Binding-Site Mutations in an Antibody Fv against a TusA Family Protein

The target is a sulfurtransferase TusA family protein from Segnochrobactrum spirostomi.

Target sequence: MQADAPLLDLLGLRCPLPVMRMRAALAEAAAGSRLVIRVNDPLAAVDIPHACREDGHAARLVTRDGTALTFEVRKRI

Starting Fv, with residues numbered sequentially along each chain: VH: EVQLQQSGAELVKPGASVKLSCTASGFTSTDAAMHWVKQRPEQGLEWIGRIFPRDGATKYDPKFQGKATITADTSSNSAYLQLSSLTSEDTAVYYCSRSSQTIPMAYWGQGTLVTVSA VL: DIQMTQSPSSLSASLGGKVTITCKASQDIYELLAWYQHKPGKGPRLLIHYIDKLQPGIPSRFSGSGSGRDYSFSISNLEPEDIATYYCLQYRGLKTFGGGTKLEIK

Predicted structure:
Amino acid sequence: MQADAPLLDLLGLRCPLPVMRMRAALAEAAAGSRLVIRVNDPLAAVDIPHACREDGHAARLVTRDGTALTFEVRKRI
Amino acid sequence: EVQLQQSGAELVKPGASVKLSCTASGFTSTDAAMHWVKQRPEQGLEWIGRIFPRDGATKYDPKFQGKATITADTSSNSAYLQLSSLTSEDTAVYYCSRSSQTIPMAYWGQGTLVTVSA
Amino acid sequence: DIQMTQSPSSLSASLGGKVTITCKASQDIYELLAWYQHKPGKGPRLLIHYIDKLQPGIPSRFSGSGSGRDYSFSISNLEPEDIATYYCLQYRGLKTFGGGTKLEIK
């Protein structure tokens, strides 16, 4: 099965909105699902991985394009 | 093309239980939350809870703890709402709804009327 | 435990006009708000999520805005098909609908 991870485009949003939107999106996702998140708030670069650790999810930085960062997040099992 | 089909109207007596069904068709293989929502006559919408069908994980509004039980059957692409110890307060239309990726309750069934009458 | 207060509970407007409906949350919901249209005999229809993101197929005459606890929804250039009850939904935590606004068109 090919899974297309949804993109959560959070460019222009500032703390705490990126984390709040990520958490709401993950609440709609099944365990183990992937979510791709794009941010450009400097605080979100730290906050996204931190919130994922708090919630038990996996996060990794996939790309950097200037100030924009793209994370892949996998919801805990 | 995408569709949520709910079971037919129910007329039931106080104290009994009822189980409503909702069958999904036309959706891709994306696993998504299935929700149940209550609307009493002349009242607004109330979220009951949701289930993720693949692993059976549920969450309920506290007001429905002990009243509602949500289950699912992945082999039939169906979700179910069981209501126990029925009273006149349970007379309502019950909707099922399906999330789409990151969007809550994006698709909805037609509703099932439950009438609790002696 | 987030409560949503929706206003007004009903309103009447003329074809081609504009209406605005508001929802106030009991606490900050960080723009995690959706708007639904509900017509008798049918299931509700999602119009807007994330306060202002229109669902595919929804005309641009529907719009939303807000932040913090205060949110609004507007319909411009009203058409007969807009006769319905409208609900906000907060989804920061558990889901809570507003009480609804019944729209009539004269």
């Amino acid at each position: 099965m090919q899974a297309d991870a949804p993109l959560l485009d959070l460019l222009g949003l500032r703390c705490p909105l990126p984390v709040m939107r990520m958490r709401a999106a993950l609440a709609e996702a099944a365990a183990g699902s992937r979510l791709v998140i794009r941010v450009n708030d400097p605080l979100a670069a730290v906050d996204i991985p931190h919130a994922c650790r708090e919630d038990g999810h996996a996060a990794r930085l996939v790309t950097r394009d200037g100030t924009a960062l793209t994370f892949e997040v996998r919801k805990r099992i | 093309e995408v569709q949520l089909q709910q079971s037919g109207a129910e007329l039931v007596k106080p104290g009994a239980s009822v189980k409503l069904s909702c069958t999904a068709s036309g959706f891709t293989s994306t696993d998504a939350a299935m929700h149940w929502v209550k609307q009493r006559p002349e009242q607004g919408l109330e979220w009951i809870g949701r289930i993720f069908p693949r692993d059976g994980a549920t969450k309920y509004d506290p007001k429905f703890q002990g009243k509602a039980t949500i289950t699912a059957d992945t082999s039939s692409n169906s979700a179910y709402l069981q209501l126990s110890s029925l009273t006149s307060e349970d007379t309502a239309v019950y909707y099922c709804s399906r999330s789409s990726q990151t969007i809550p309750m994006a698709y909805w069934g037609q509703g099932t009327l439950v009438t609790v009458s002696a | 435990d987030i409560q949503m207060t929706q206003s007004p509970s009903s309103l009447s407007a003329s074809l081609g006009g504009k209406v605005t409906i508001t929802c106030k949350a009991s606490q900050d919901i960080y723009e995690l708000l959706a708007w639904y249209q509900h017509k008798p005999g049918k299931g509700p229809r999602l119009l807007i999520h994330y306060i202002d993101k229109l669902q595919p197929g929804i005309p641009s005459r529907f719009s939303g805005s807000g932040s913090g606890r205060d949110y609004s929804f507007s319909i411009s250039n009203l058409e007969p098909e807009d006769i319905a009850t409208y609900y906000c939904l907060q989804y920061r935590g558990l889901k809570t609908f507003g009480g609804g606004t019944k729209l009539e068109i004269k």

The structures and binding effects described here are all computational predictions; none has been measured in the laboratory.

1. The VH D31S/S99N variant is thought to leave this binder better able to bind the target than the starting design, and it becomes the baseline. In CDR-H1, D31 only grazes target A30, and S31 does the same. In CDR-H3, S99 hydrogen-bonds to target E28, whereas N99 bonds to both the side chain and the backbone of E28. Some packing is lost: VH T102 from P6, VH P104 from E28 and VL L32 from M20. The larger, amide-bearing N99 may hold E28 more fully, although the two mutations are not separated.

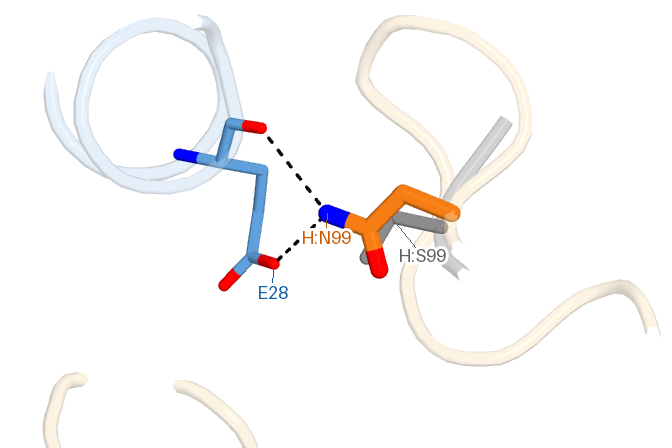
Close-up of VH S99N, with the old side chain in gray, the new one in orange and target residue E28 in blue. In every panel, a dashed line is a polar contact in that particular model; the description keeps to bonds found in a majority of the models.

2. With VL Y30G/L32V, the predicted hold of the binder on the target is unchanged, and the baseline stays as it was. Both residues lie in CDR-L1. Y30 packs against target P16, L17 and M20, while G30 merely brushes L17, M20 and R21. L32 packs on R21 and A24; the shorter V32 keeps only A24. VL Y50 gains a hydrogen bond to the backbone of R21, which possibly compensates for the lost packing.

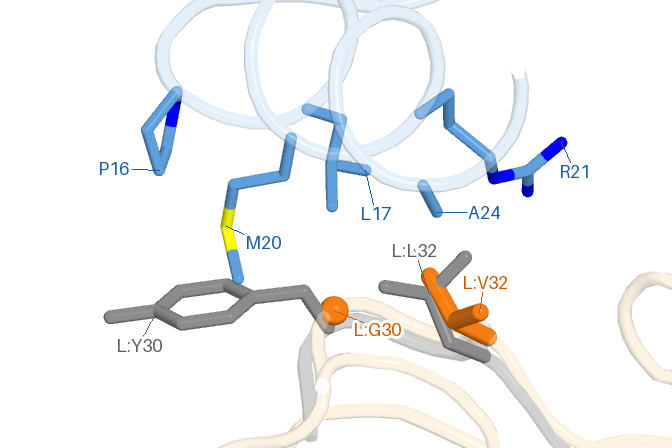
Close-up of VL Y30G/L32V with target residues P16, L17, M20, R21 and A24.

3. Regarding the target, the VH M105L/VL R92Y variant is predicted to be as good a binder as the baseline, which is retained. VH M105, in CDR-H3, has no steady target contact, and neither does L105. In CDR-L3, R92 packs on target M20, but Y92 only skims it. VH P104 regains packing on E28. The contact between R92 and M20 may therefore contribute little, or the change at P104 may offset its loss.

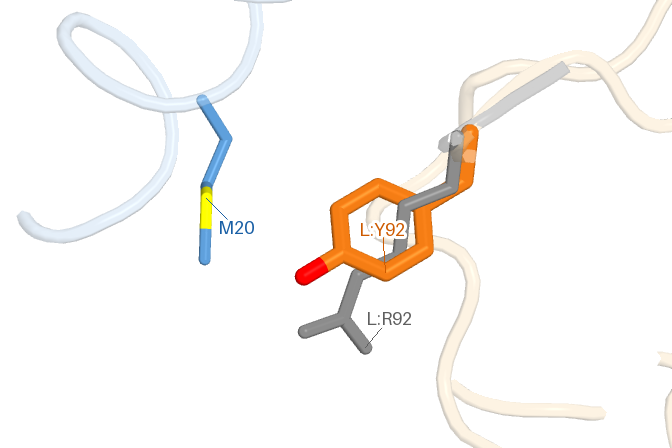
Close-up of VL R92Y with target residue M20.

4. With VH Q101F/VL L32W/K95Y in place, the binder plausibly binds the target far worse, and the baseline is kept. In the baseline, VH Q101 packs on target P6, VL L32 on R21 and A24, and VL K95, in CDR-L3, forms a salt bridge with E28. The model finds no reliable placement for the variant, so its new contacts cannot be described. Tyrosine carries no positive charge to pair with E28, which may be part of the cost, but the three mutations are not separated.

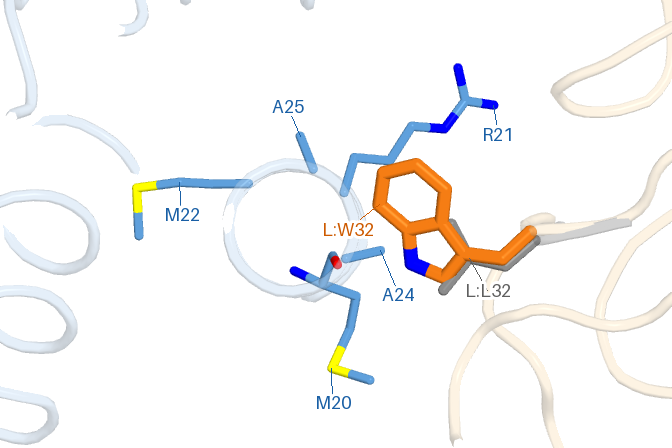
Close-up of VL L32W, the variant laid onto the earlier design's pose, with target residues M20, R21, M22, A24 and A25.

5. The VH N99S/VL Y30L variant is thought to leave this binder far less able to bind the target, so the baseline is unchanged. N99 hydrogen-bonds to the side chain and backbone of target E28, and Y30 packs on P16, L17 and M20. No trustworthy pose emerges for the variant. S99 is also the residue of the starting design, and leucine is itself hydrophobic, so the known contacts do not explain so large a drop.

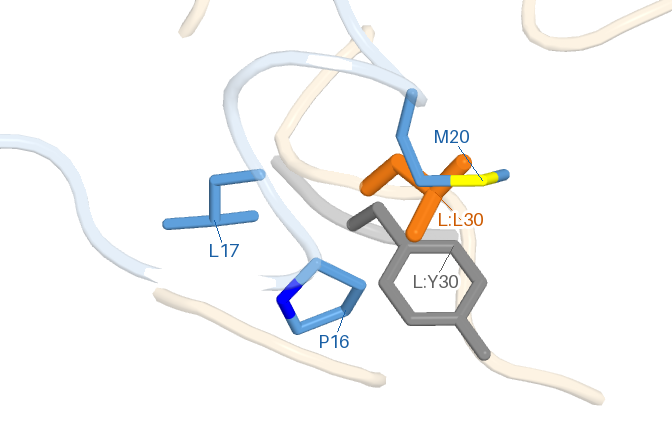
Close-up of VL Y30L, the variant laid onto the earlier design's pose, with target residues P16, L17 and M20.

6. With VH S31T/VL Y50E/R92F, the predicted hold of the binder on the target loosens, and the baseline stands. T31 loses the slight touch that S31 makes on target A30. In CDR-L2, Y50 packs on L8 and R21; E50 keeps R21, adding a salt bridge, but leaves L8. F92 packs on M20 and A24, where R92 reaches only M20. Elsewhere, the backbone of VL Y30 hydrogen-bonds to R21, while Y30 loses P16 and VH N99 loses the backbone of E28. A charged side chain probably suits hydrophobic L8 less well than tyrosine does, though no mutation is isolated.

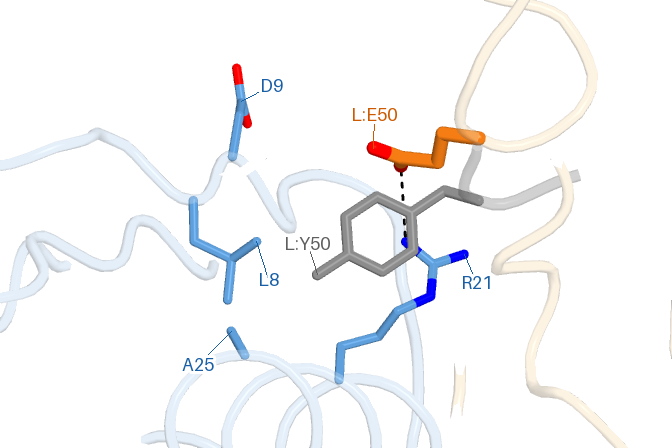
Close-up of VL Y50E with target residues L8, D9, R21 and A25.

7. Regarding the target, the VH S31N/F52H variant is predicted to be as good a binder as the baseline, which is not replaced. In CDR-H2, F52 packs on target E28, A29 and A30. H52 keeps that packing and hydrogen-bonds to the backbone of A27, E28 and A29. VH R54 newly packs on A30 and hydrogen-bonds to S33 and the backbone of A31. Against this, N31 loses its touch on A30, and VH N99 loses the backbone of E28. The added polar contacts evidently bring no predicted gain, and the contacts do not show why.

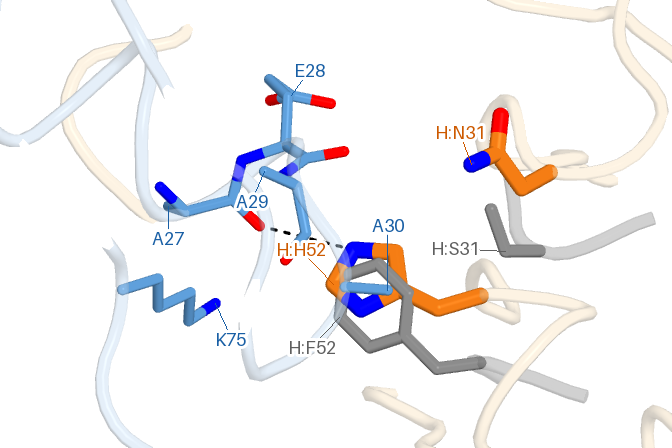
Close-up of VH S31N/F52H with target residues A27, E28, A29, A30 and K75.

8. With VH P104N/VL Y30V in place, the binder plausibly binds the target far worse, and the baseline is kept. P104, in CDR-H3, just touches target E28, while Y30 packs on P16, L17 and M20. The variant has no dependable pose. Valine is smaller than tyrosine and has no aromatic ring, but glycine at the same position, in the second variant, costs nothing overall. Lost packing at position 30 is therefore not a sufficient explanation.

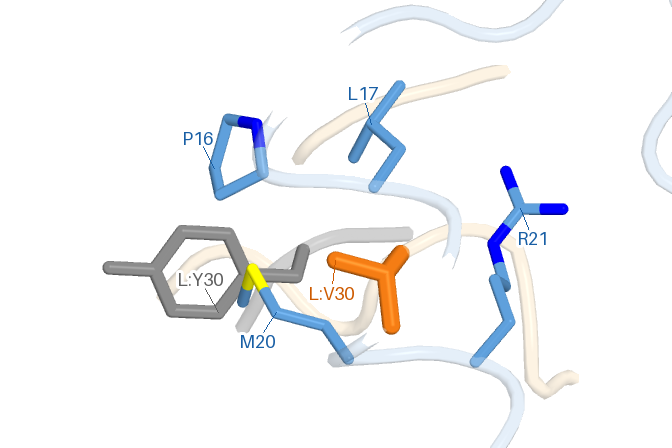
Close-up of VL Y30V with target residues P16, L17, M20 and R21.

9. The VH P104R/VL L32Y variant is thought to leave this binder far less able to bind the target, and the baseline is unchanged. P104 makes only slight contact with target E28, and L32 packs on R21 and A24. Where R104 and Y32 would settle is not resolved. Tyrosine is bulkier than leucine and may fit poorly beside A24, but the contribution of R104 cannot be excluded.

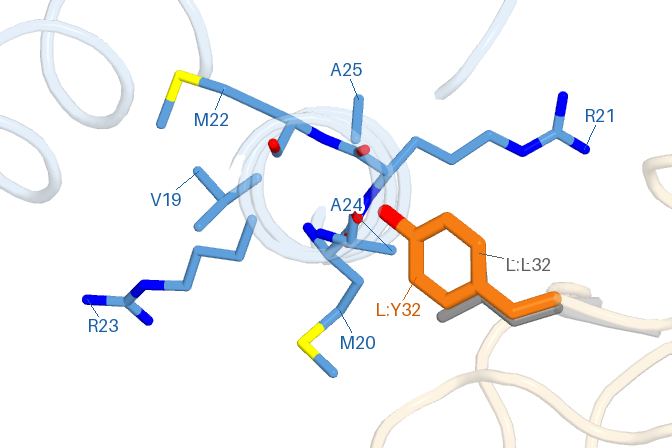
Close-up of VL L32Y, the variant laid onto the earlier design's pose, with target residues V19, M20, R21, M22, R23, A24 and A25.

10. With VH P104L/VL L32Q/R92K, the predicted hold of the binder on the target loosens greatly, and the baseline stands. Before mutation, P104 grazes target E28, L32 packs on R21 and A24, and R92 packs on M20. The variant's own contacts remain undetermined. K92 preserves the positive charge of R92, so loss of charge there is not the cause. Q32 puts a polar amide where a hydrophobic side chain meets A24, which may be unfavorable.

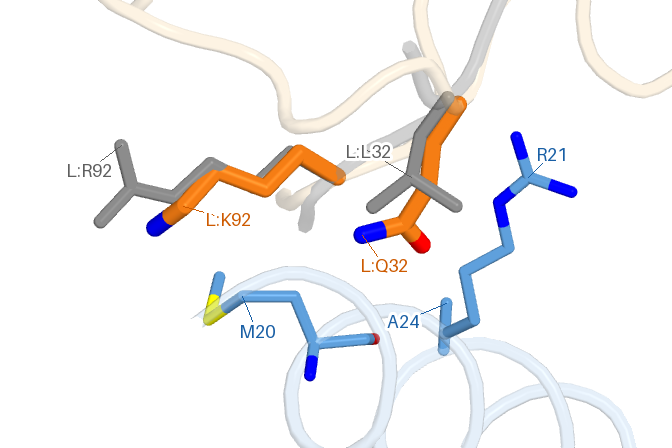
Close-up of VL L32Q/R92K, the variant laid onto the earlier design's pose, with target residues M20, R21 and A24.

11. Regarding the target, the VH F52H/VL Y50A variant is predicted to be a worse binder than the baseline, which is retained. H52 packs on target E28 and hydrogen-bonds to the backbone of A27, but gives up the packing of F52 on A29 and A30. A50 has no steady contact, whereas Y50 packs on L8 and R21. The backbone of VL Y30 gains a hydrogen bond to R21. Because F52H holds level beside S31N in the seventh variant, the small A50 is the likelier weakness, though this is not isolated.

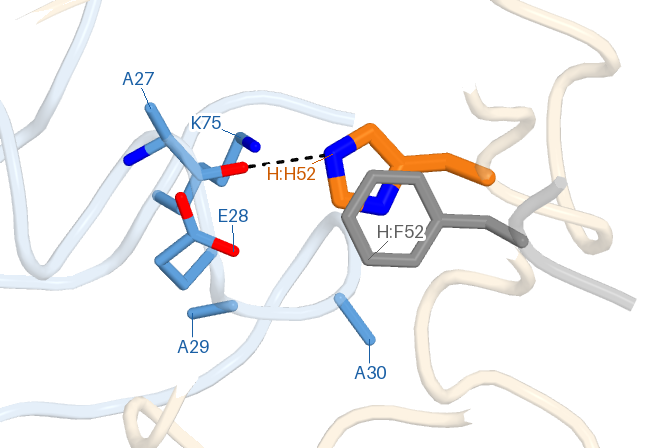
Close-up of VH F52H with target residues A27, E28, A29, A30 and K75.

12. With VH F52L/VL Y30K/L32Y in place, the binder plausibly binds the target far worse, and the baseline is kept. F52 packs on target E28, A29 and A30; Y30 on P16, L17 and M20; and L32 on R21 and A24. Again no pose can be relied on. A charged lysine is a poor match for the hydrophobic group around L17, which may add to the loss, but three mutations change together.

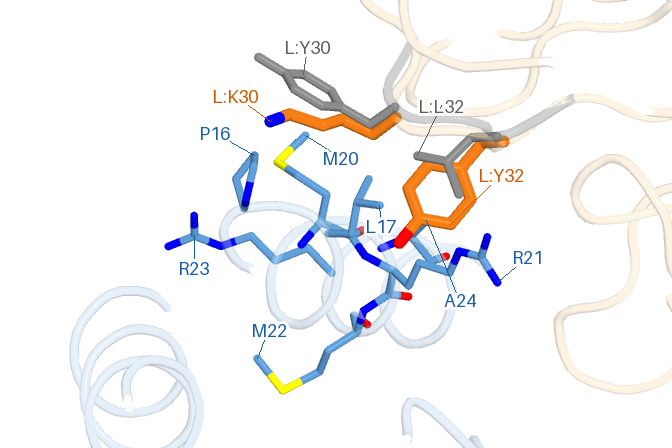
Close-up of VL Y30K/L32Y, the variant laid onto the earlier design's pose, with target residues P16, L17, M20, R21, M22, R23 and A24.

13. The VH F52V/R54K/VL Y91F variant is thought to leave this binder better able to bind the target, and it becomes the new baseline. V52 packs on target A29 and A30, giving up the contact of F52 with E28. K54 packs on A30, where R54 has no steady contact, and F91, in CDR-L3, now brushes A24. VH H35 hydrogen-bonds to E28, and VH R50 forms a salt bridge with E28 and a hydrogen bond to the backbone of A27. VH N99 loses the backbone of E28, and VL E31 loses its salt bridge with R21. The smaller valine may leave room for R50 to engage E28, but the gain belongs to the three mutations together.

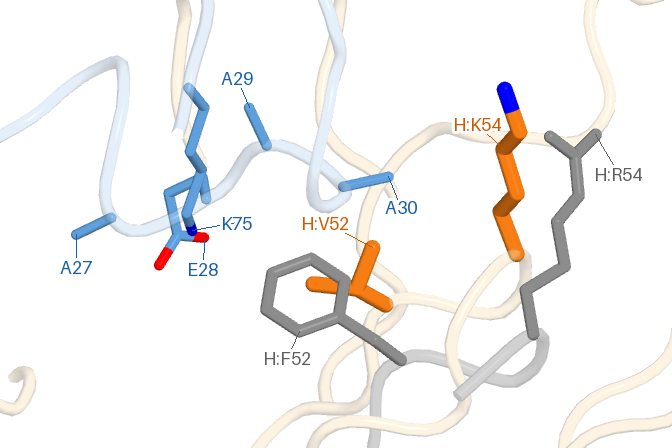
Close-up of VH F52V/R54K with target residues A27, E28, A29, A30 and K75.

14. With VH A32Y/VL I51A, the predicted hold of the binder on the target is unchanged, and the baseline stays as it was. In CDR-H1, A32 has no steady contact, while Y32 packs on target P6 and A29. Neither I51 nor A51, in CDR-L2, contacts the target steadily. Backbone-to-backbone hydrogen bonds join VH S31 to A30 and VH A33 to E28, and VL E31 regains its salt bridge with R21. However, VH R50 loses its salt bridge with E28, VH T102 leaves L8 and VL L32 leaves M20. These gains and losses may simply balance.

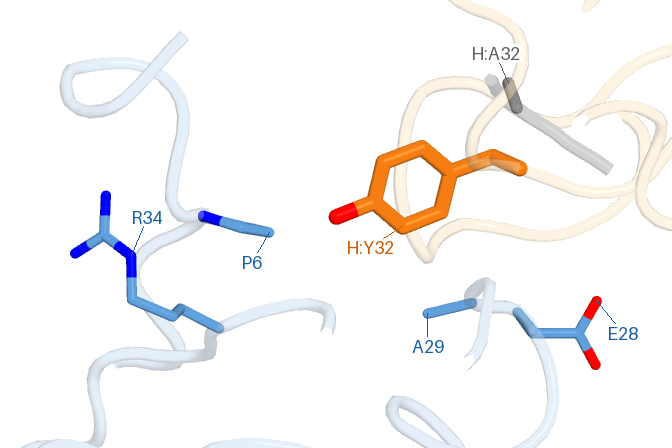
Close-up of VH A32Y with target residues P6, E28, A29 and R34.

15. Regarding the target, the VH N99R/VL F91Y/R92N variant is predicted to be a far worse binder than the baseline, which is retained. N99 hydrogen-bonds to the side chain of target E28; R99 instead packs on A25 and E28 and hydrogen-bonds to their backbones. Y91 brushes A24 as F91 does, and N92 only skims M20, where R92 packs. VH V52 gains E28, but VH D55 leaves A30 and VL L32 leaves M20. The much larger arginine may disturb the neighboring contacts, although the mutations are not separated.

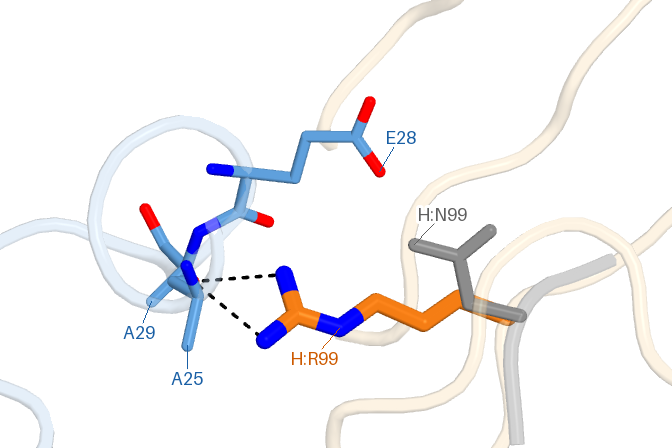
Close-up of VH N99R with target residues A25, E28 and A29.

The best design overall is thus the thirteenth variant, which carries VH D31S/F52V/R54K/S99N and VL Y91F and is predicted to bind far better than the starting Fv.

Final Fv: VH: EVQLQQSGAELVKPGASVKLSCTASGFTSTSAAMHWVKQRPEQGLEWIGRIVPKDGATKYDPKFQGKATITADTSSNSAYLQLSSLTSEDTAVYYCSRNSQTIPMAYWGQGTLVTVSA VL: DIQMTQSPSSLSASLGGKVTITCKASQDIYELLAWYQHKPGKGPRLLIHYIDKLQPGIPSRFSGSGSGRDYSFSISNLEPEDIATYYCLQFRGLKTFGGGTKLEIK

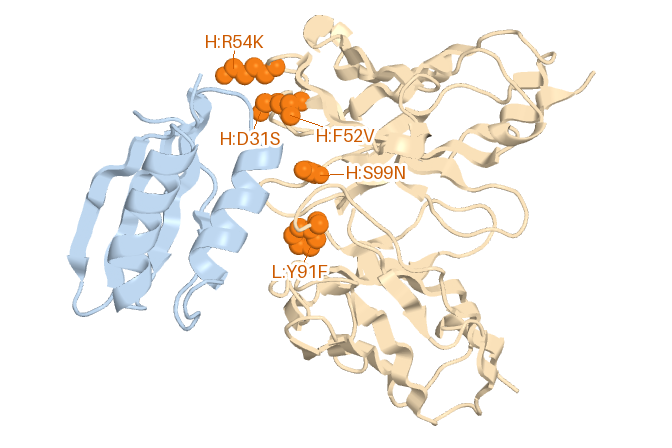
The whole final complex, with the target in pale blue, the binder in pale orange and the side chains that differ from the start as orange spheres.

What this target wants from a binder, as far as the predictions show, is a combination of charge and close packing. Target E28 is the polar center: the best design meets it with positive charge from VH R50 and VL K95 and with hydrogen bonds from VH H35 and N99. At VH 99, the predictions favor a modest polar side chain such as asparagine over arginine. Beside E28, the alanines A29 and A30 accept a compact hydrophobic residue at VH 52, where valine belongs to the best design. Histidine there gives no predicted gain, and leucine appears only in a far weaker combination.

On the light chain, the predictions favor a compact aliphatic residue at position 32. Leucine is best supported and valine is tolerated once, whereas tryptophan, tyrosine and glutamine occur only in far weaker variants. Tyrosine is the safest choice at position 50, since glutamate and alanine both accompany losses, and also at position 30, where leucine, valine and lysine fare badly in combination, although glycine is tolerated once. VL R92 is less clear: tyrosine is neutral there, while phenylalanine, lysine and asparagine appear only in weaker combinations. VH P104 is best left alone, because every variant that changes it is predicted to be far worse, though always alongside a mutation at VL 30 or 32. The salt bridge from VL E31 to target R21 seems dispensable, as the best design lacks it.